User: The target is a nuclear transport factor 2 family protein from Bacteroidota, and the binder is a 69-residue minibinder.

Target sequence: MKLKYALIPLIGLFYSCQTEADDTSSIDAFEKNSATVMAYLNGFQKESLDYDALFSENAIMLNTKIGATIDSIPIADIKLMDQAEWDLYDFEILGEINLLPGVNSKTKKVDGSVRYYGTWRTTKAATDSTPEIQTDVRLYESFDFDEAGKIRYQQFYGDLTASDNILEGK
Starting binder sequence: DEEERERNAFRSAYQELLDAINNSDSASDERKEELRKALKSAFARGFRTGNIGKYASAFLEVYEALRRS

All structures and binding outcomes discussed here are computed; none is measured. Trial 1 is F47Y, on the binder's helix 2. Does the variant gain or lose affinity for the target compared with the start?

Reply: It is predicted to lose affinity, by a plain margin, so the starting design remains the current lead. F47 lies against the target's I73 and D77, and its backbone H-bonds to N63. In the model, Y47 keeps I73 and D77, adds M81 and forms an H-bond to D77, but the backbone bond to N63 is gone. The new H-bond evidently doesn't pay for the change. A likely reason is that tyrosine's hydroxyl puts a polar group where a purely greasy ring suits the site better.

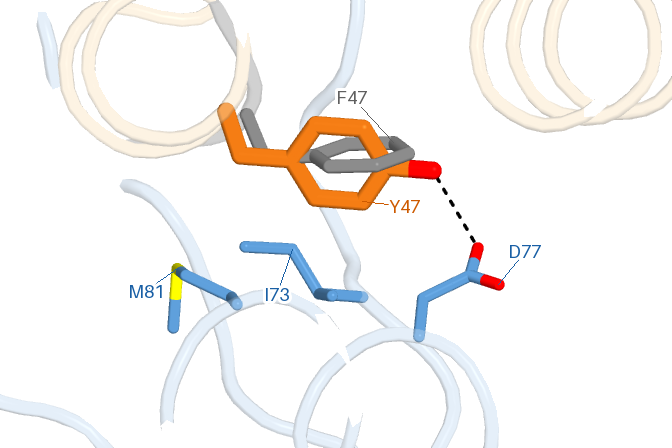
F47Y, with the old side chain in gray, the new one in orange and the target's I73, D77 and M81 in blue. Here and below, any dashes link polar atoms that lie close in one sampled model; only those that persist from model to model count as bonds in the text.

User: Trial 2 joins two changes, E6L on helix 1 and R68A near the end of helix 3. Does E6L/R68A make this a weaker binder?

Reply: No, a stronger one by prediction, and plainly so. E6L/R68A becomes the current lead. The contacts don't explain much: position 6 only grazes the target's T69 and I70, before and after, and position 68 has no lasting contact with the target in either form. Leucine may suit the edge of I70 better than a charged glutamate does, but the changes came together, so neither can claim the gain.

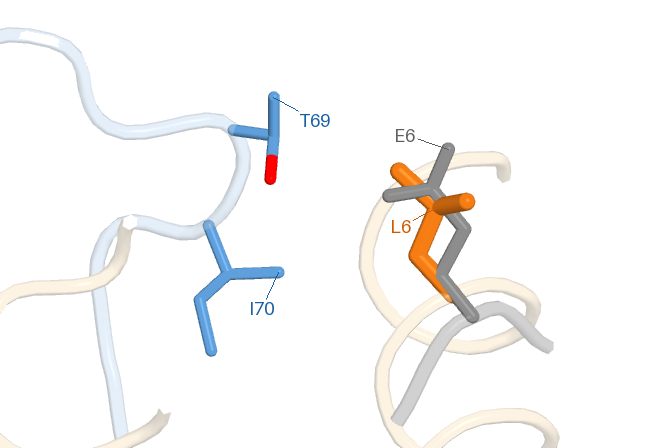
E6L beside the target's T69 and I70.

User: Trial 3 is K40H, on helix 2. Which direction does the affinity move?

Reply: Downward, and by a large step in the predictions; the current lead stays E6L/R68A. K40 rests along the target's A84, D87 and L88 and forms a salt bridge with D87. H40 still touches all three residues, but the salt bridge is lost. Since the other contacts survive, the missing charge pairing is the likeliest cause: histidine is shorter than lysine and mostly uncharged at neutral pH.

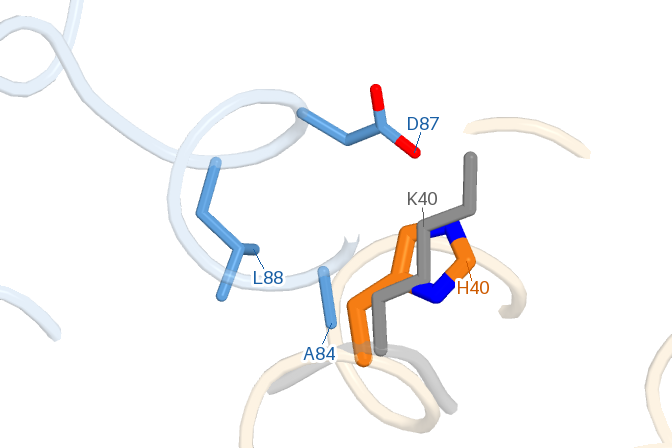
K40H beside the target's A84, D87 and L88.

User: Trial 4 is F43D, one turn further along helix 2. Does the variant hold on to the target more tightly?

Reply: Seemingly not; its predicted grip loosens greatly, and the lead is unchanged. F43 presses its ring against the target's L80 and M81, two greasy side chains. D43 can't be placed reliably in the model, so its new contacts are unknown. Aspartate is small and charged, and probably a poor substitute for an aromatic ring against leucine and methionine.

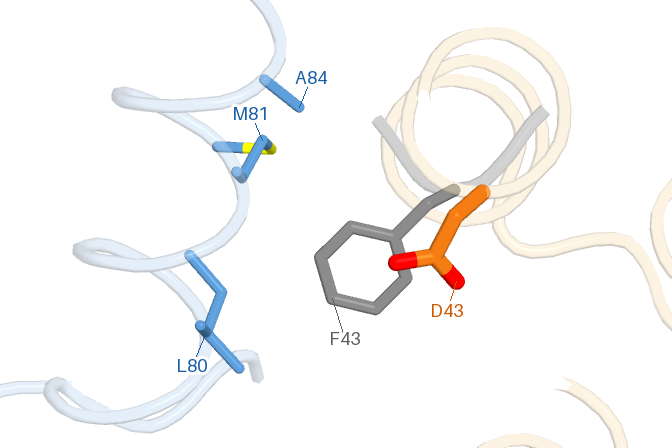
F43D beside the target's L80, M81 and A84.

User: Trial 5 pairs L6W on helix 1 with R48D on helix 2. Does L6W/R48D gain or lose affinity compared with the current lead?

Reply: It loses affinity, with a large predicted drop, and is not carried forward. L6 has only a light touch on T69 and I70. R48 does much more: it forms salt bridges with the target's E85 and D164 and lies against L160. Neither new side chain has a dependable position. R48D swaps a positive charge for a negative one facing two acids, so repulsion is a natural suspect, though the pair can't show how much L6W contributes.

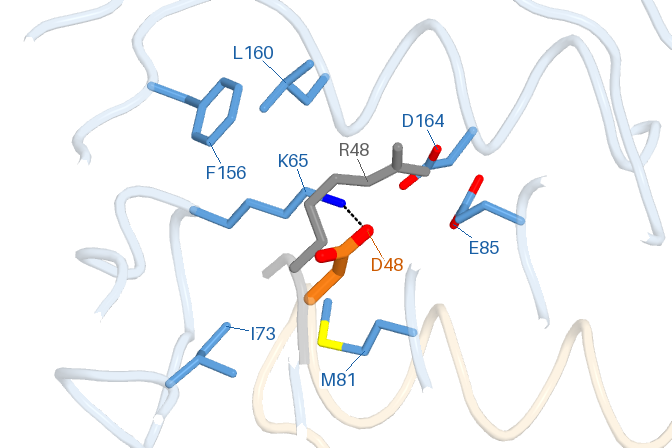
R48D among the target's K65, I73, M81, E85, F156, L160 and D164.

User: Trial 6 changes two helix 2 positions, K40T and F43V. Does K40T/F43V make the binder weaker?

Reply: Yes, much weaker by prediction, and the lead stands. K40 brings its salt bridge with D87 and its contact with A84 and L88; F43 brings its ring against L80 and M81. The model places neither replacement with confidence. Threonine has no charge to offer D87, and valine is smaller than phenylalanine, so both may cost something, in shares that can't be separated.

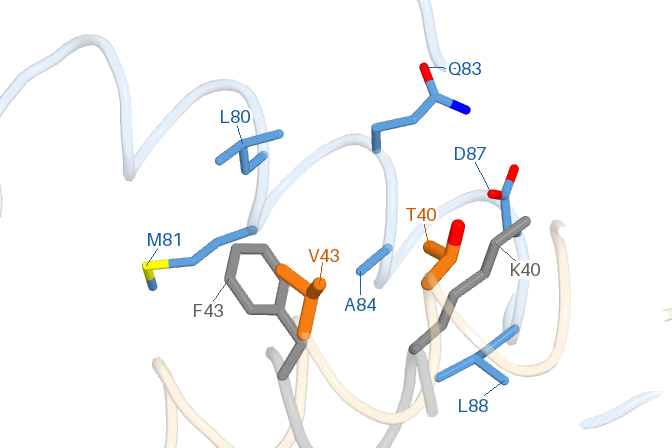
K40T and F43V beside the target's L80, M81, Q83, A84, D87 and L88.

User: Trial 7 is K40F alone. Which way does the affinity move?

Reply: Downward again, by a large predicted margin, so the lead keeps K40. The lysine's salt bridge with D87 has no equivalent in phenylalanine. F40's pose is uncertain, so any new contacts are unknown, but bulk and aromaticity evidently don't make up for the lost charge. That agrees with K40H, the other change made here on its own.

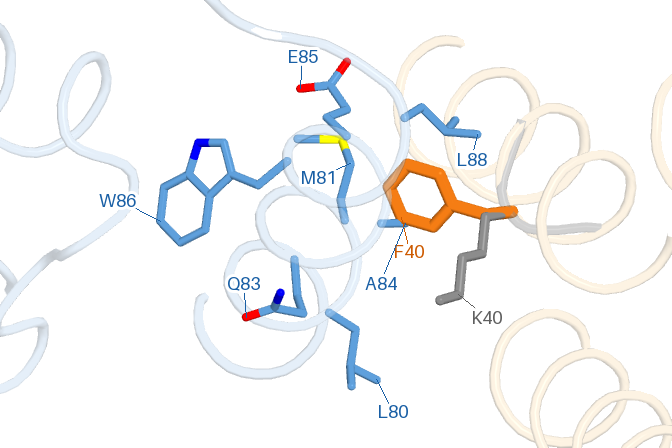
K40F, laid onto the earlier design's pose, near the target's L80, M81, Q83, A84, E85, W86 and L88.

User: Trial 8 combines F43M with T49I, at the end of helix 2. Does F43M/T49I hold on more tightly?

Reply: Seemingly not; the predicted grip is far looser, and the lead is retained. F43 is the ring against L80 and M81. T49 makes only slight contact with a ring of target residues, among them N63, T64, K65 and T161. Neither M43 nor I49 settles into a trustworthy pose. Methionine is greasy but not aromatic, which may matter at position 43, yet T49I could also be to blame.

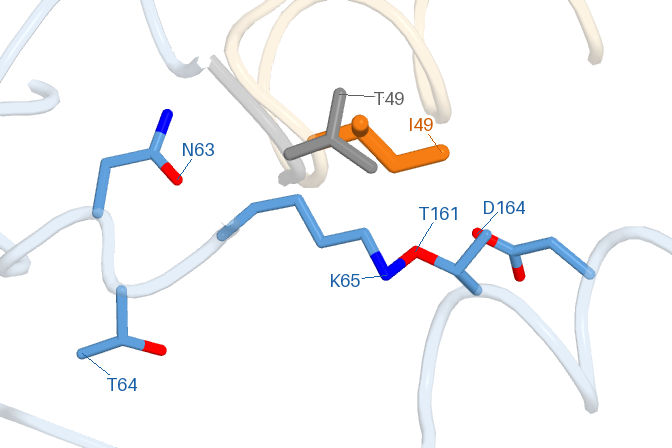
T49I beside the target's N63, T64, K65, T161 and D164.

User: Trial 9 joins E3M on helix 1 with R48Y on helix 2. Does E3M/R48Y gain or lose affinity?

Reply: It loses affinity, heavily, according to the predictions, and the lead doesn't change. E3 lies on I70 and D71, and its side chain H-bonds to the backbone of D71. R48 holds its salt bridges with E85 and D164. The new side chains aren't modelled reliably. Methionine can't offer glutamate's H-bond and tyrosine has no positive charge for the two acids, so either change could hurt; the trial doesn't say which does.

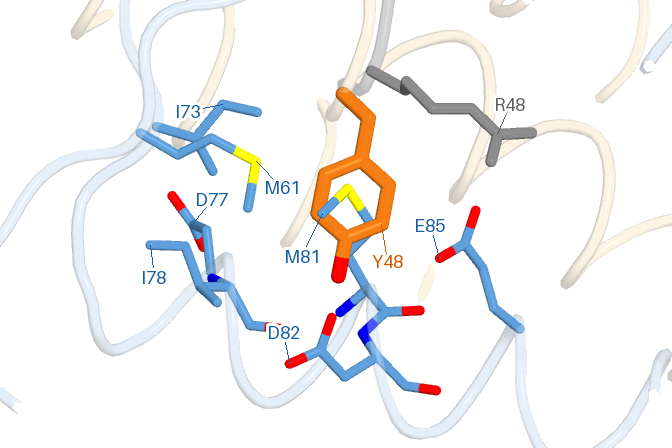
R48Y, laid onto the earlier design's pose, near the target's M61, I73, D77, I78, M81, D82 and E85.

User: Trial 10 is K40I with R45E, both on helix 2. Is K40I/R45E a weaker binder?

Reply: Yes, by a large predicted margin, and it is set aside. K40 pairs with D87. R45 lies against D164 and E168, and its side chain H-bonds to the backbone of D164, although it also sits near K170, a like charge. Both replacements lack a confident position. Isoleucine gives up the charge that D87 pairs with, and glutamate brings a negative charge close to two acids; the blame can't be divided.

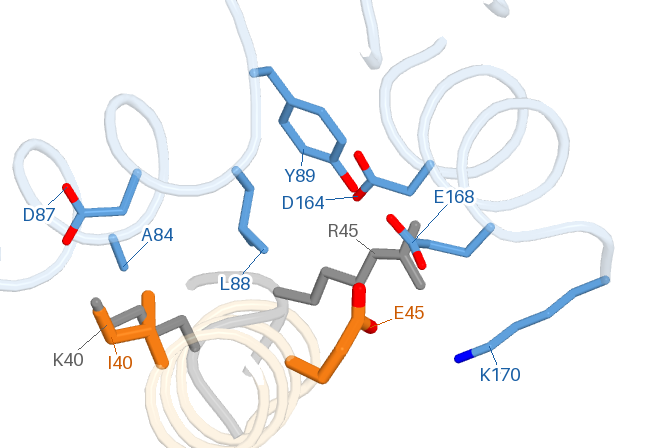
K40I and R45E among the target's A84, D87, L88, Y89, D164, E168 and K170.

User: Trial 11 is R45N alone. Which direction does the affinity move?

Reply: Downward, with a large predicted loss, so R45 stays in the lead. N45 keeps contact with D164 but loses E168 and the H-bond to D164's backbone. Elsewhere, T49 now rests on K65, which doesn't rescue the design. The simplest reading is reach: asparagine is much shorter than arginine and covers less of this helix.

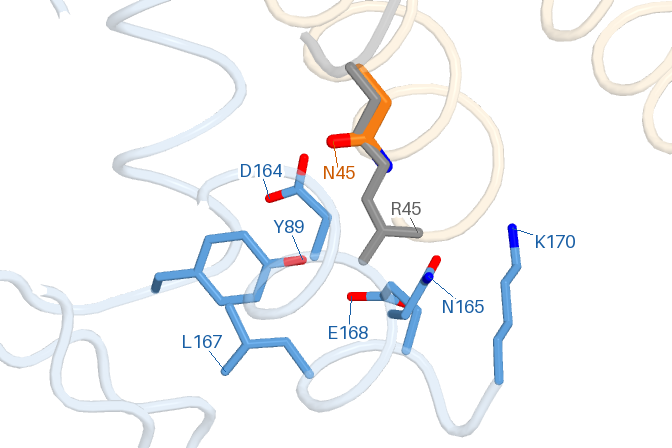
R45N beside the target's Y89, D164, N165, L167, E168 and K170.

User: Trial 12 puts a large aromatic at the same place, R45W. Does it hold on more tightly?

Reply: Seemingly not; its predicted grip stays about the same, and the current lead is kept. W45 finds a different set of partners: it lies against Y89, L160, S163, D164 and L167 and H-bonds to Y89. R48 also reaches M81, and Y55 gains an H-bond to D164, while G50 loses a backbone H-bond to T69. Tryptophan's size probably replaces what arginine's reach supplied, so a positive charge doesn't look essential here.

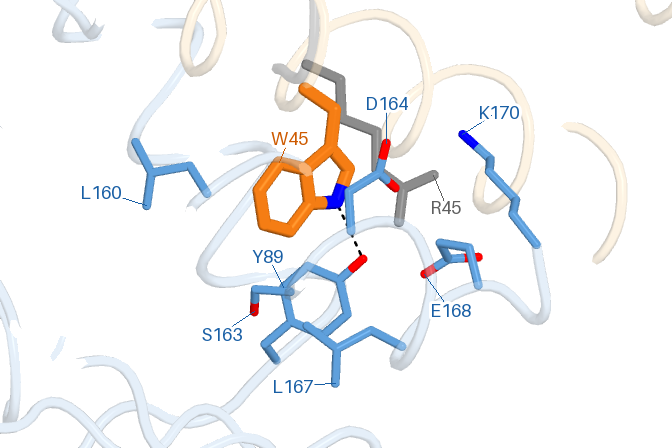
R45W beside the target's Y89, L160, S163, D164, L167, E168 and K170.

User: Trial 13 is I52N, at the start of helix 3. Does it gain or lose affinity compared with the current lead?

Reply: It loses affinity, and the predicted drop is large; the lead keeps I52. That isoleucine sits against the target's I70, one greasy side chain on another. N52 has no reliable placement. Asparagine is polar, so it is probably a poor partner for I70.

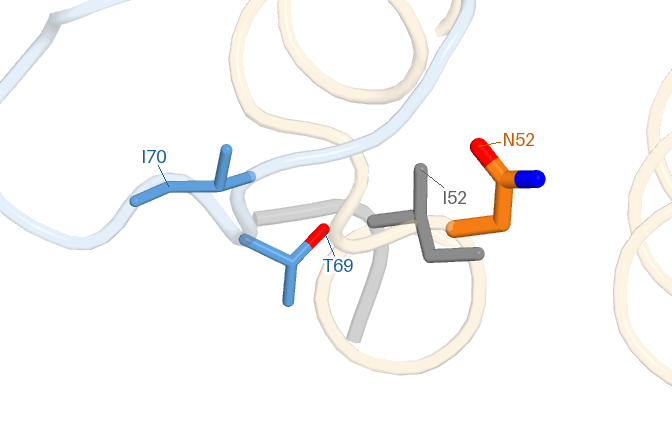
I52N beside the target's T69 and I70.

User: Trial 14 is A44V, on helix 2 between F43 and R45. Does it make the binder weaker?

Reply: No, plainly stronger by prediction, and A44V joins E6L/R68A in the new current lead. A44 touches only E85. V44 touches both A84 and E85, and the backbone of R48 gains an H-bond to T64. Valine's modest extra greasy bulk likely fills space beside A84 that alanine leaves open.

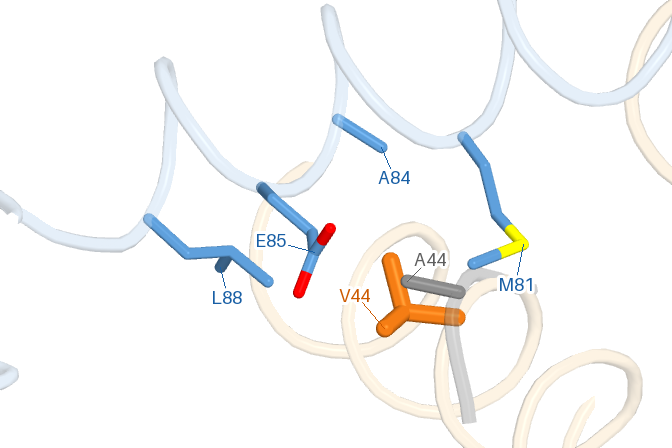
A44V beside the target's M81, A84, E85 and L88.

User: Trial 15 pairs K37L with F43E, both on helix 2. Which way does K37L/F43E move the affinity?

Reply: Downward, by a large predicted amount, and the lead stays as it is. K37 lies against L88, and F43 against L80 and M81. Neither new side chain is placed with confidence. Glutamate puts a charge where the ring met two greasy residues, which fits the loss seen with F43D alone, but K37L's share remains unknown.

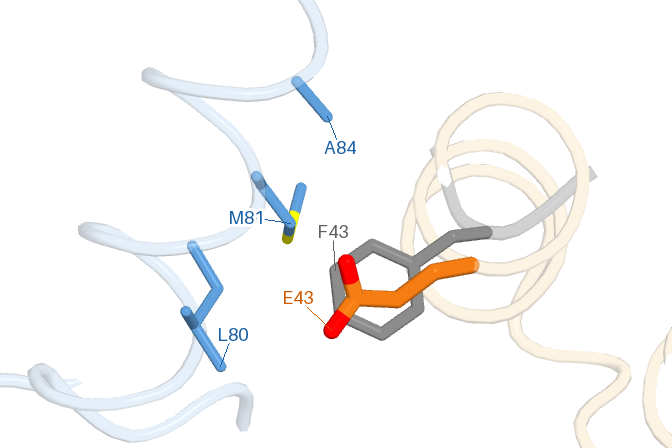
F43E beside the target's L80, M81 and A84.

User: Trial 16 is F47Y once more, now made on the lead that carries A44V. Does the variant hold on more tightly this time?

Reply: Seemingly not; the predicted grip loosens, by a larger step than in trial 1, and F47 stays. In this lead, F47 touches I70, I73, D77 and M81, and its backbone H-bonds to N63. Y47 keeps the backbone bond and again gains an H-bond to D77, but it loses I70, and R48's backbone loses its bond to T64. Both F47Y trials suggest that the added hydroxyl is unwelcome in this mostly greasy spot, even with a partner in D77.

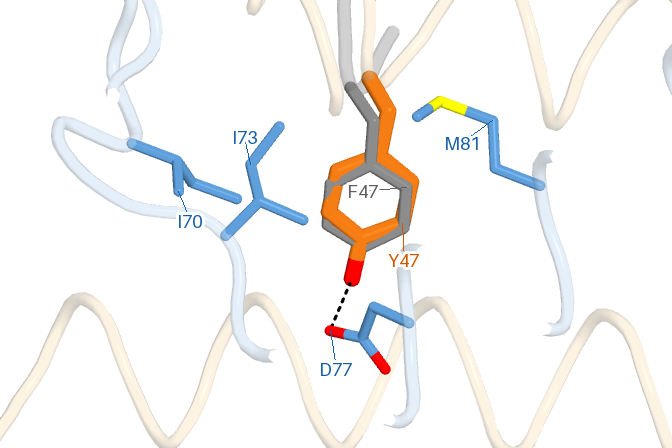
F47Y beside the target's I70, I73, D77 and M81.

User: Which design is the overall best, and what does this target want from a binder?

Reply: The best is the lead from trial 14, the start plus E6L, R68A and A44V. It is predicted to bind far better than the start.

Final binder sequence: DEEERLRNAFRSAYQELLDAINNSDSASDERKEELRKALKSAFVRGFRTGNIGKYASAFLEVYEALRAS

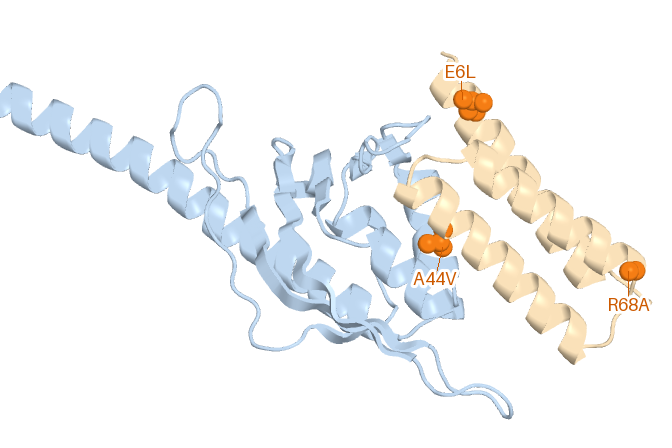
The whole final complex, with the target in pale blue, the binder in pale orange, and the side chains that differ from the start as orange spheres.

Helix 2 of the binder carries most of the modelled interface, and the predictions favor a specific kind of side chain at each position. Position 40 wants a lysine to pair with D87: histidine and phenylalanine each fail alone. Position 43 wants phenylalanine against L80 and M81. Aspartate fails alone there, while valine, methionine and glutamate fail only in company, so the case against them is weaker. Position 47 also wants phenylalanine, without tyrosine's hydroxyl. Position 44 favors valine over alanine.

Position 45 needs size or reach more than charge: arginine and tryptophan come out about equal, while asparagine falls short. At position 48, arginine faces E85 and D164, and keeping it is the safer choice, though its replacements were tried only alongside other changes.

Around the target's I70, a greasy residue such as I52 is favored over asparagine. E3 probably helps through D71's backbone, but that too was tested only in a pair. Leucine at position 6 and alanine at 68 are favored together, with the credit unassigned. R7 and R11, which the models place near S72 and D77, were never varied, so their worth is untested.

What to avoid, on these predictions, is removing the positive charge that faces D87, putting an acid against L80 and M81, or trusting a new H-bond to make up for a poorer fit.